Student: Which surface does this minibinder cover on its target, a DUF4160 domain-containing protein from Senegalimassilia?

The target sequence is: MGMTPIYFREGGLAFGWFSNESGEPAHVHVFKGKDRSTSAKFWLNEDGPELAHNKARLSDRELRIAYAHINANRYRLMARWLSQFGA

The starting binder is: MSEEELRRLFRQAMKAYRRFKRYKRRVAEDGDDPETRRRLREAKREFTKAFKEFLRALEEEES

Here is the predicted structure of the unmutated complex.
């Protein structure tokens, strides 16, 4: 549903959101390669990112890399989430 | 701005956001009565304040 705005890319992973994400807790999607139909979803919790699902079937290594990037960018990701979906 | 203060503002914004979304959902699902609408407006105001404070701190840290 909707477009898939990408906020940033690192190491073959893309991080972003679907266009219509109203009502959910703050999160970010991780996409592998150019496929945007599935993702790995992480909640943006106070204590760090938490994997919600891995429908894109990222490997354990890819999930650890994604976690590290989301954690390193957690404040910017939360600010972007709130700007897009919090009003 | 210290990392600890940025973390505090982050947590404050997240808490306010969750409260705001809870009332927004209540209005959408249970209908909106005057009391619930009032609480939603208050929650939105508090979220907006907390988010702006967090955003300003984040922008200063990254400048």
């Amino acid at each position: 549903m909707g477009m898939t705005p990408i906020y940033f890319r690192e190491g073959g992973l893309a991080f972003g959101w679907f266009s219509n994400e109203s009502g959910e807790p703050a999160h970010v999607h991780v996409f592998k390669g150019k496929d945007r139909s599935t993702s790995a979803k992480f909640w943006l919790n106070e204590d760090g990112p938490e994997l919600a699902h891995n429908k894109a079937r990222l490997s354990d290594r890819e999930l650890r890399i994604a976690y590290a990037h989301i954690n390193a960018n957690r404040y910017r990701l939360m600010a972007r989430w709130l700007s897009q979906f919090g009003a | 701005m210290s990392e600890e203060e940025l973390r505090r503002l982050f947590r404050q914004a997240m808490k306010a956001y969750r409260r705001f979304k809870r009332y927004k959902r209540r209005v959408a699902e249970d209908g909106d009565d005057p009391e619930t609408r009032r609480r939603l407006r208050e929650a939105k105001r508090e979220f907006t304040k907390a988010f702006k404070e967090f955003l300003r701190a984040l922008e200063e840290e990254e400048s």

Tutor: Its two helices cover the target's helical stretch from R74 to S83, the tail at G86 and A87, and the loop around E46. Every structure and outcome here is computed, with a prediction model's score judging each step in place of an experiment.

Student: What about Y to H at position 17, in the binder's first helix? The tyrosine hydrogen-bonds to the target's W81 and packs against W81, L82 and G86.

Tutor: Predicted binding is improved, making this the current lead. Histidine keeps that packing but hydrogen-bonds to the G86 backbone instead, and binder L55 now meets target A79. The smaller ring may suit the end of the target helix better.

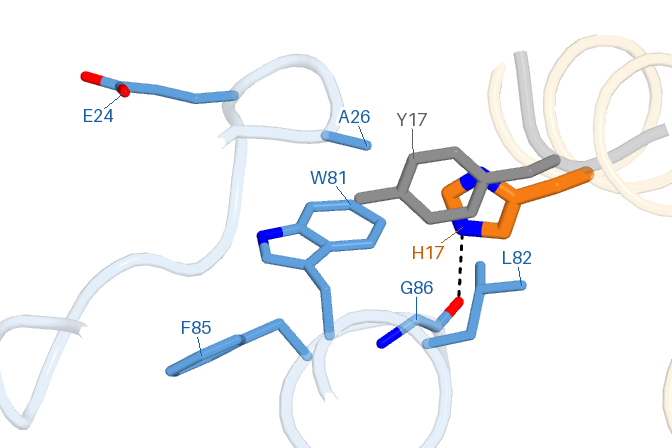
Y to H at position 17 near target W81, L82 and G86, with the old side chain gray, the new one orange and target residues blue. In every panel, a dashed line is a polar contact in that particular model; the text goes by what most predictions agree on, which may be fewer bonds.

Student: Binder R18 forms a salt bridge with target E46. What does R to H at position 18 do?

Tutor: It is far inferior by the score, and the model cannot place the binder with confidence. Histidine is shorter and mostly uncharged, so it probably cannot sustain that bridge.

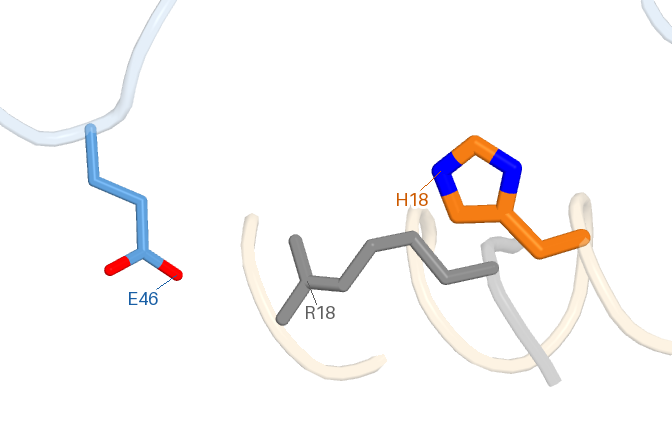
R to H at position 18, beside target E46.

Student: And R to S at position 18, replacing the same partner of E46?

Tutor: Predicted affinity decreases sharply, again with no reliable binding arrangement. Both results suggest that this lead depends on arginine's reach or charge, so R18 stays.

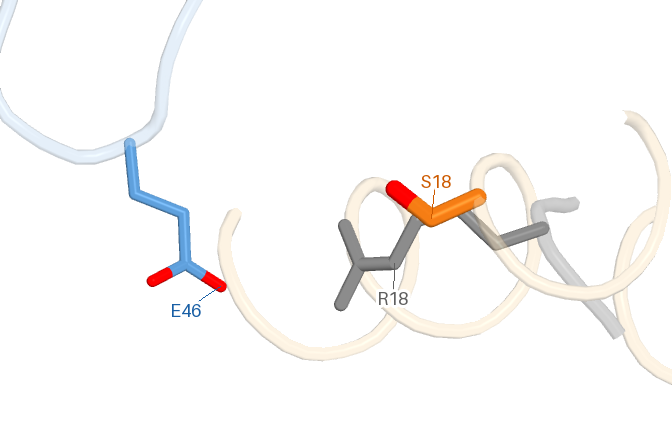
R to S at position 18, with target E46.

Student: How about M to I at position 14? The methionine rests against target N45, E46 and M78.

Tutor: Predicted affinity increases greatly, and the current lead now carries H17 and I14. Isoleucine touches E46 and M78, and binder E3 gains packing on target Y75. A compact, less flexible hydrophobic group may fit better here. The R18 salt bridge disappears, however, so that bridge is not essential in every design.

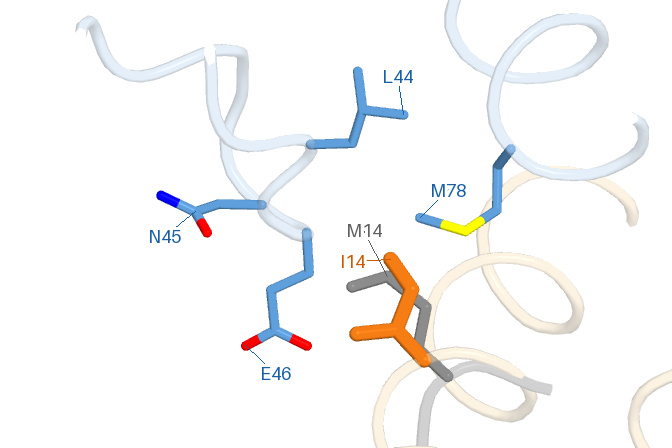
M to I at position 14, among target L44, N45, E46 and M78.

Student: Suppose we take that isoleucine, lying against E46 and M78, and make I to R at position 14?

Tutor: Predicted binding is reduced, so I14 remains. Arginine still touches M78, forms a salt bridge with E46, and hydrogen-bonds to N45 and the L44 backbone. Those bonds may not repay the cost of partly burying a charge.

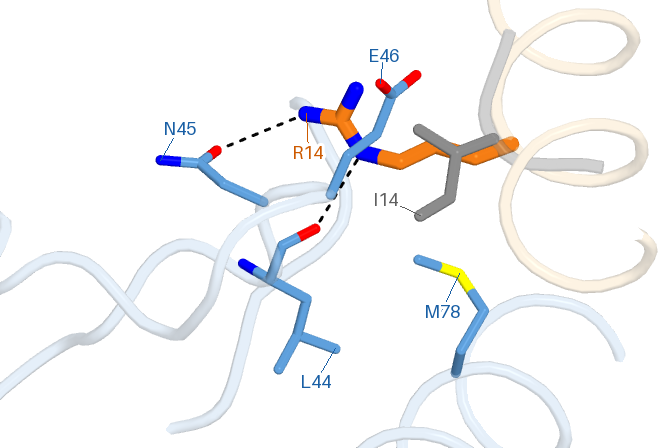
I to R at position 14, with target L44, N45, E46 and M78.

Student: What happens with A to L at position 13 plus K to R at position 21? The alanine only grazes target L82, and the lysine hydrogen-bonds to the A87 backbone.

Tutor: The pair is superior by the score, and both edits join the current lead. L13 packs on L82, and R21 lies against the target loop at E24 and P25, while binder L58 loses contact with target R76. Leucine may fill a hydrophobic gap and arginine may extend the interface, but their contributions cannot be separated.

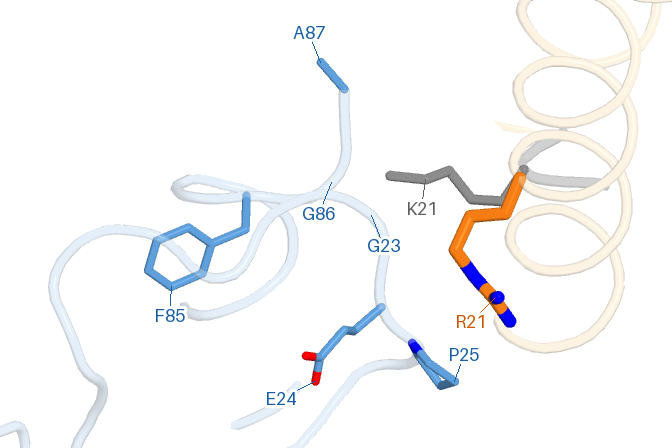
K to R at position 21, near target E24, P25 and A87.

Student: Binder F10 touches target E46, R74, Y75 and M78. How does F to S at position 10 fare?

Tutor: Predicted affinity decreases, and F10 is kept. Serine reaches only Y75, though L58 regains R76. The large ring probably fills space between the target's loop and helix that serine leaves open.

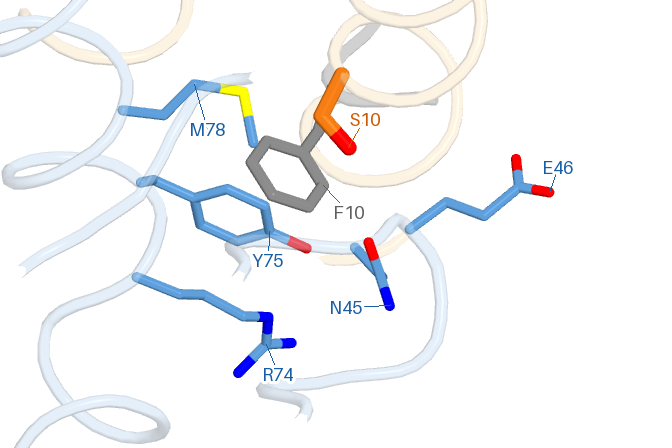
F to S at position 10, with target E46, R74, Y75 and M78.

Student: And K to R at position 15, where the lysine just brushes target E46?

Tutor: Predicted binding is essentially unchanged, so the lead keeps K15. Arginine makes a salt bridge with E46, and L58 touches R76 again. An exposed charge pair competes with water, which may leave little net gain.

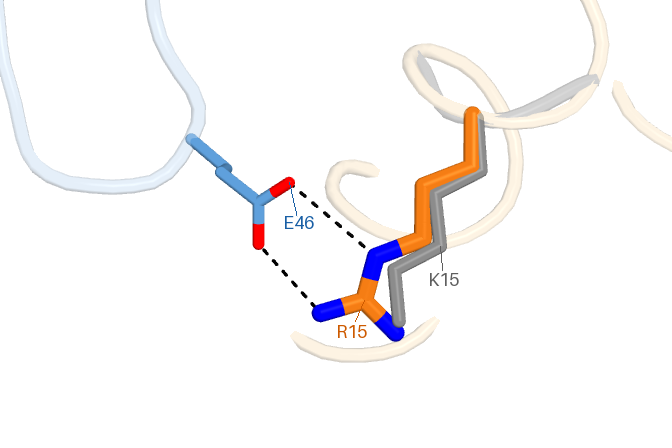
K to R at position 15, beside target E46.

Student: Binder R7 has only marginal contact with target Y75. What comes of R to N at position 7?

Tutor: It is about level by the score and is not carried forward. Asparagine hydrogen-bonds to Y75, and binder R11 to the E46 backbone, but F10 loses its packing on E46. These shifts may offset one another.

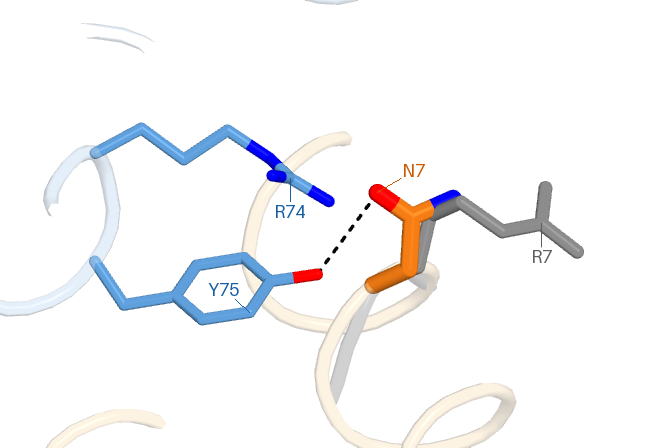
R to N at position 7, near target R74 and Y75.

Student: Consider R to K at position 11 with K to R at position 24. R11 packs on target E46 and forms a salt bridge with D47, while K24 hydrogen-bonds to the A87 backbone.

Tutor: Predicted affinity hardly moves, and the current lead stands. K11 keeps the E46 contact without the D47 bridge, and R24 preserves the bond to A87. Both edits conserve positive charge, which may explain the tolerance.

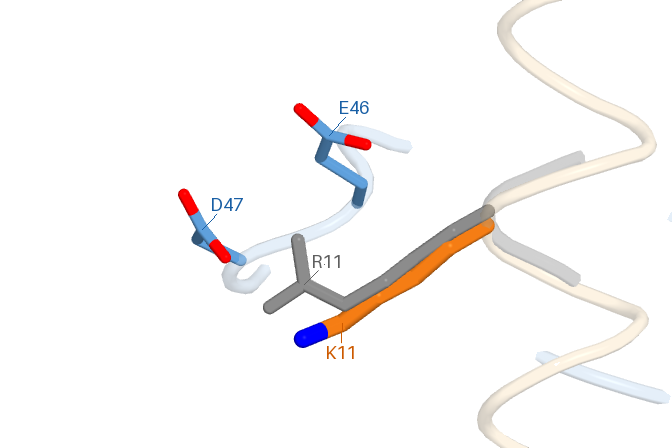
R to K at position 11, with target E46 and D47.

Student: What about L to F at position 13, where leucine sits against target L82?

Tutor: Predicted binding is greatly reduced, and no dependable complex emerges, so L13 stays. There are no new contacts to read, but the rigid ring is plausibly too bulky for a space that accepts alanine or leucine.

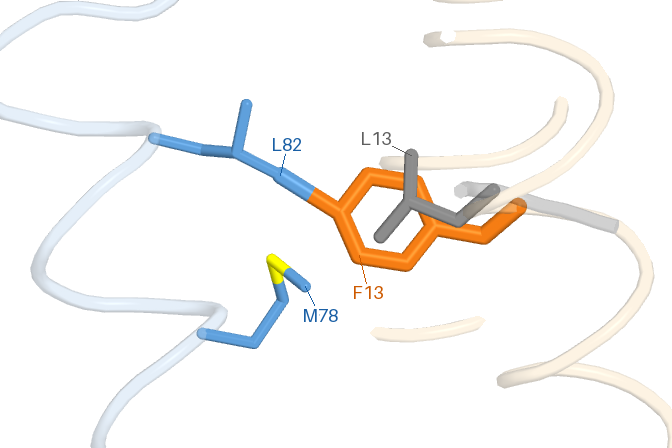
L to F at position 13, near target M78 and L82.

Student: What if R to N at position 7 comes with R to K at position 11? One arginine skims Y75, and the other contacts E46 and D47.

Tutor: The score is much the same, and neither is adopted. N7 bonds to Y75 and K11 packs on E46, while the D47 bridge goes. F10 also loses E46, and binder F51 loses A79. These contacts seem individually minor or compensated.

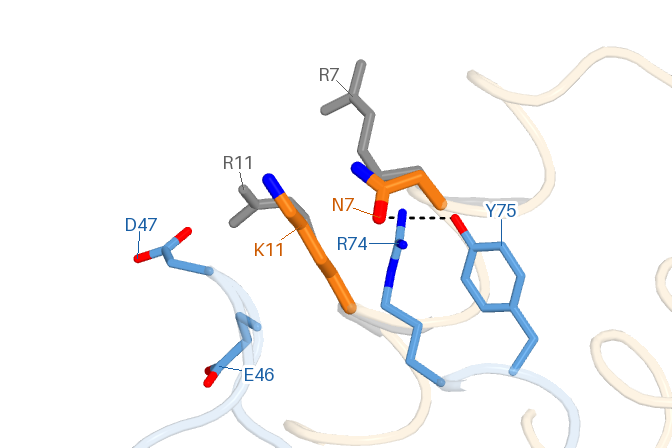
R to N at position 7 and R to K at position 11, with target E46, D47, R74 and Y75.

Student: And R to K at position 11 alone, at that contact with E46 and D47?

Tutor: Again predicted binding is about unchanged, leaving the lead as it is. Lysine retains only the E46 packing, which suggests that the D47 bridge adds little.

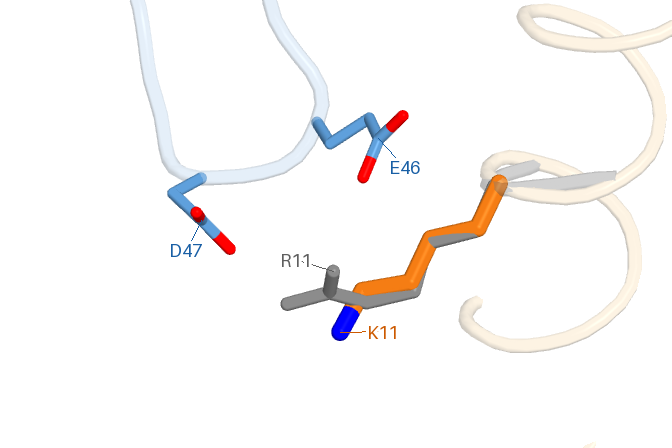
R to K at position 11, next to target E46 and D47.

Student: In the binder's second helix, E42 makes no consistent contact with the target. What does E to K at position 42 do?

Tutor: Predicted affinity holds roughly steady, and E42 stays. Lysine finds no lasting partner either, so the charge reversal is probably too remote to matter.

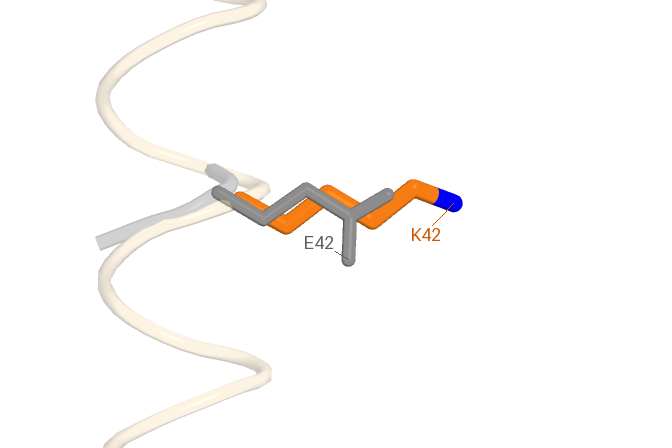
E to K at position 42, with no target residue close enough to draw.

Student: How about E to L at position 3? The glutamate forms a salt bridge with target R74 and a hydrogen bond with Y75.

Tutor: There is little difference by the score, so the lead retains E3. Leucine loses both bonds and makes no regular contact. At this exposed end of the helix, those bonds seem dispensable.

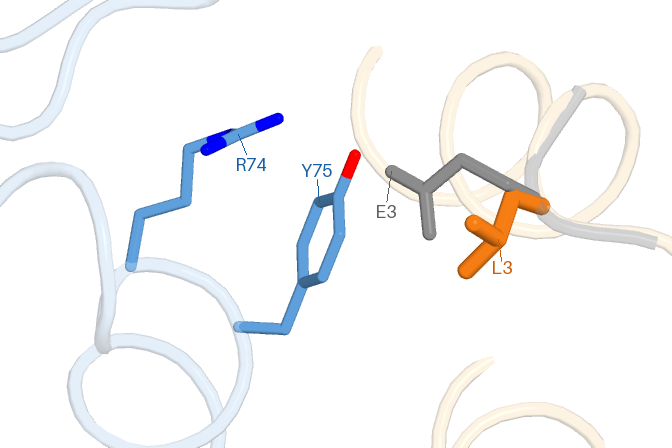
E to L at position 3, near target R74 and Y75.

Student: And K to R at position 24 by itself, where lysine bonds to the A87 backbone?

Tutor: Predicted binding is effectively unchanged, and K24 remains. Arginine makes the same bond, so either donor apparently serves. Binder R7 also comes near the like-charged target R74, with no evident penalty.

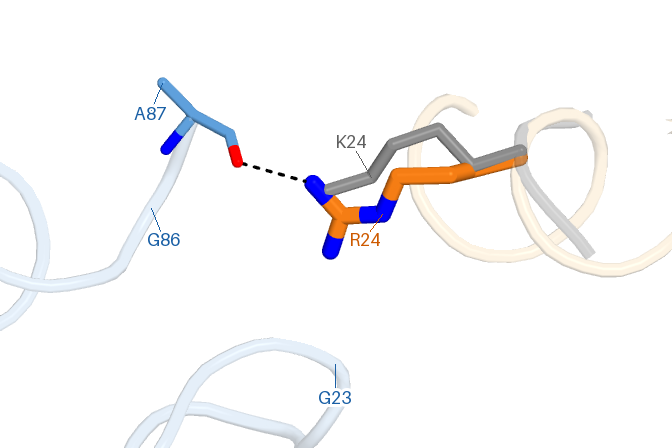
K to R at position 24, with target G23, G86 and A87.

Student: What about R to Q at position 21 together with F to G at position 47? R21 rests on target E24 and P25, and F47, in the second helix, on L82 and G86.

Tutor: Predicted affinity decreases steeply, and the current lead keeps both originals. Q21 retains the loop packing and adds a hydrogen bond to the E24 backbone, whereas G47 has no stable contact. H17 leaves L82 for target P25 and A26, L13 gains M78, and the E3 bridge to R74 and F10 contact with E46 vanish. Losing a hydrophobic ring for helix-weakening glycine is the likelier cause, though neither edit is tested alone.

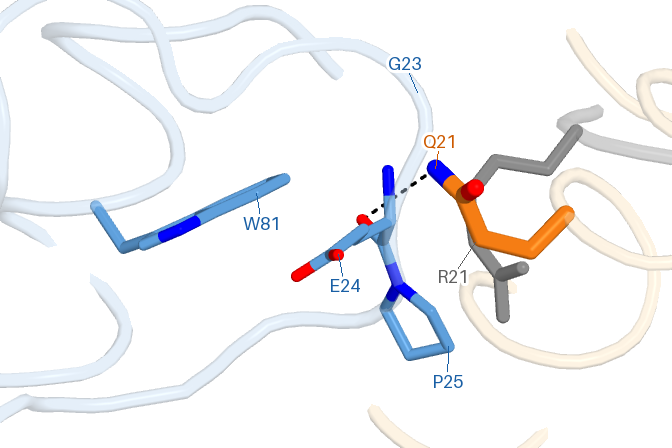
R to Q at position 21, among target G23, E24, P25 and W81.

Student: Binder F54 covers target Y75, M78 and A79. How does F to M at position 54 turn out?

Tutor: It is inferior by the score, so F54 stays. Methionine touches only Y75, and L55 loses A79. New contacts with target R76, packing from L58 and a salt bridge from binder E61, do not compensate, and R7 nears R74. This patch probably needs the ring's breadth.

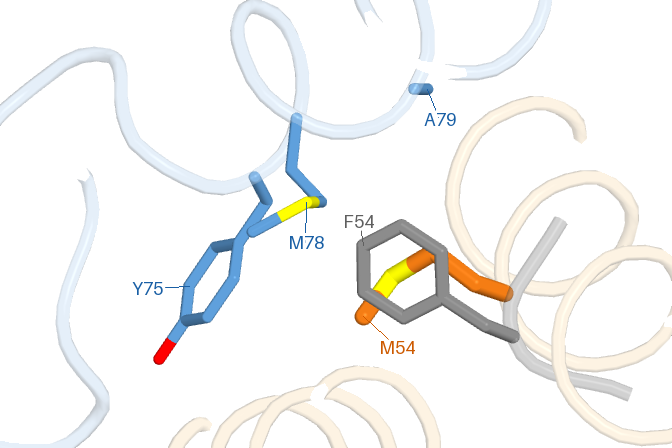
F to M at position 54, with target Y75, M78 and A79.

Student: Which design is best overall?

Tutor: The one carrying L13, I14, H17 and R21. It is far superior to the start by the score, with a confidently predicted interface.

Its sequence is: MSEEELRRLFRQLIKAHRRFRRYKRRVAEDGDDPETRRRLREAKREFTKAFKEFLRALEEEES

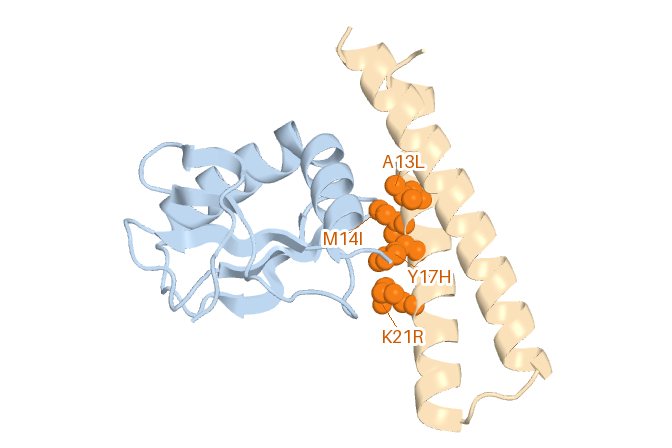
The whole final complex, with the target pale blue, the binder pale orange and the side chains that differ from the start as orange spheres.

Student: So what does this target want from a binder?

Tutor: The predictions favor well-fitted hydrophobic coverage of target Y75, M78, A79 and L82. On the binder, that means broad rings at 10 and 54, isoleucine at 14, and histidine at 17 to bond with the G86 backbone. Leucine at 13 and arginine at 21 are favored as a pair, and F47 probably helps cover L82.

They argue against shrinking those broad rings, putting phenylalanine at 13 or arginine at 14, and pairing G47 with Q21. R18 is safest kept, although its replacements are tested only alongside M14. The edits at 3, 7, 11, 15, 24 and 42 make little difference, so modelled binding appears to depend more on fit at the center than on extra polar bonds at the rim.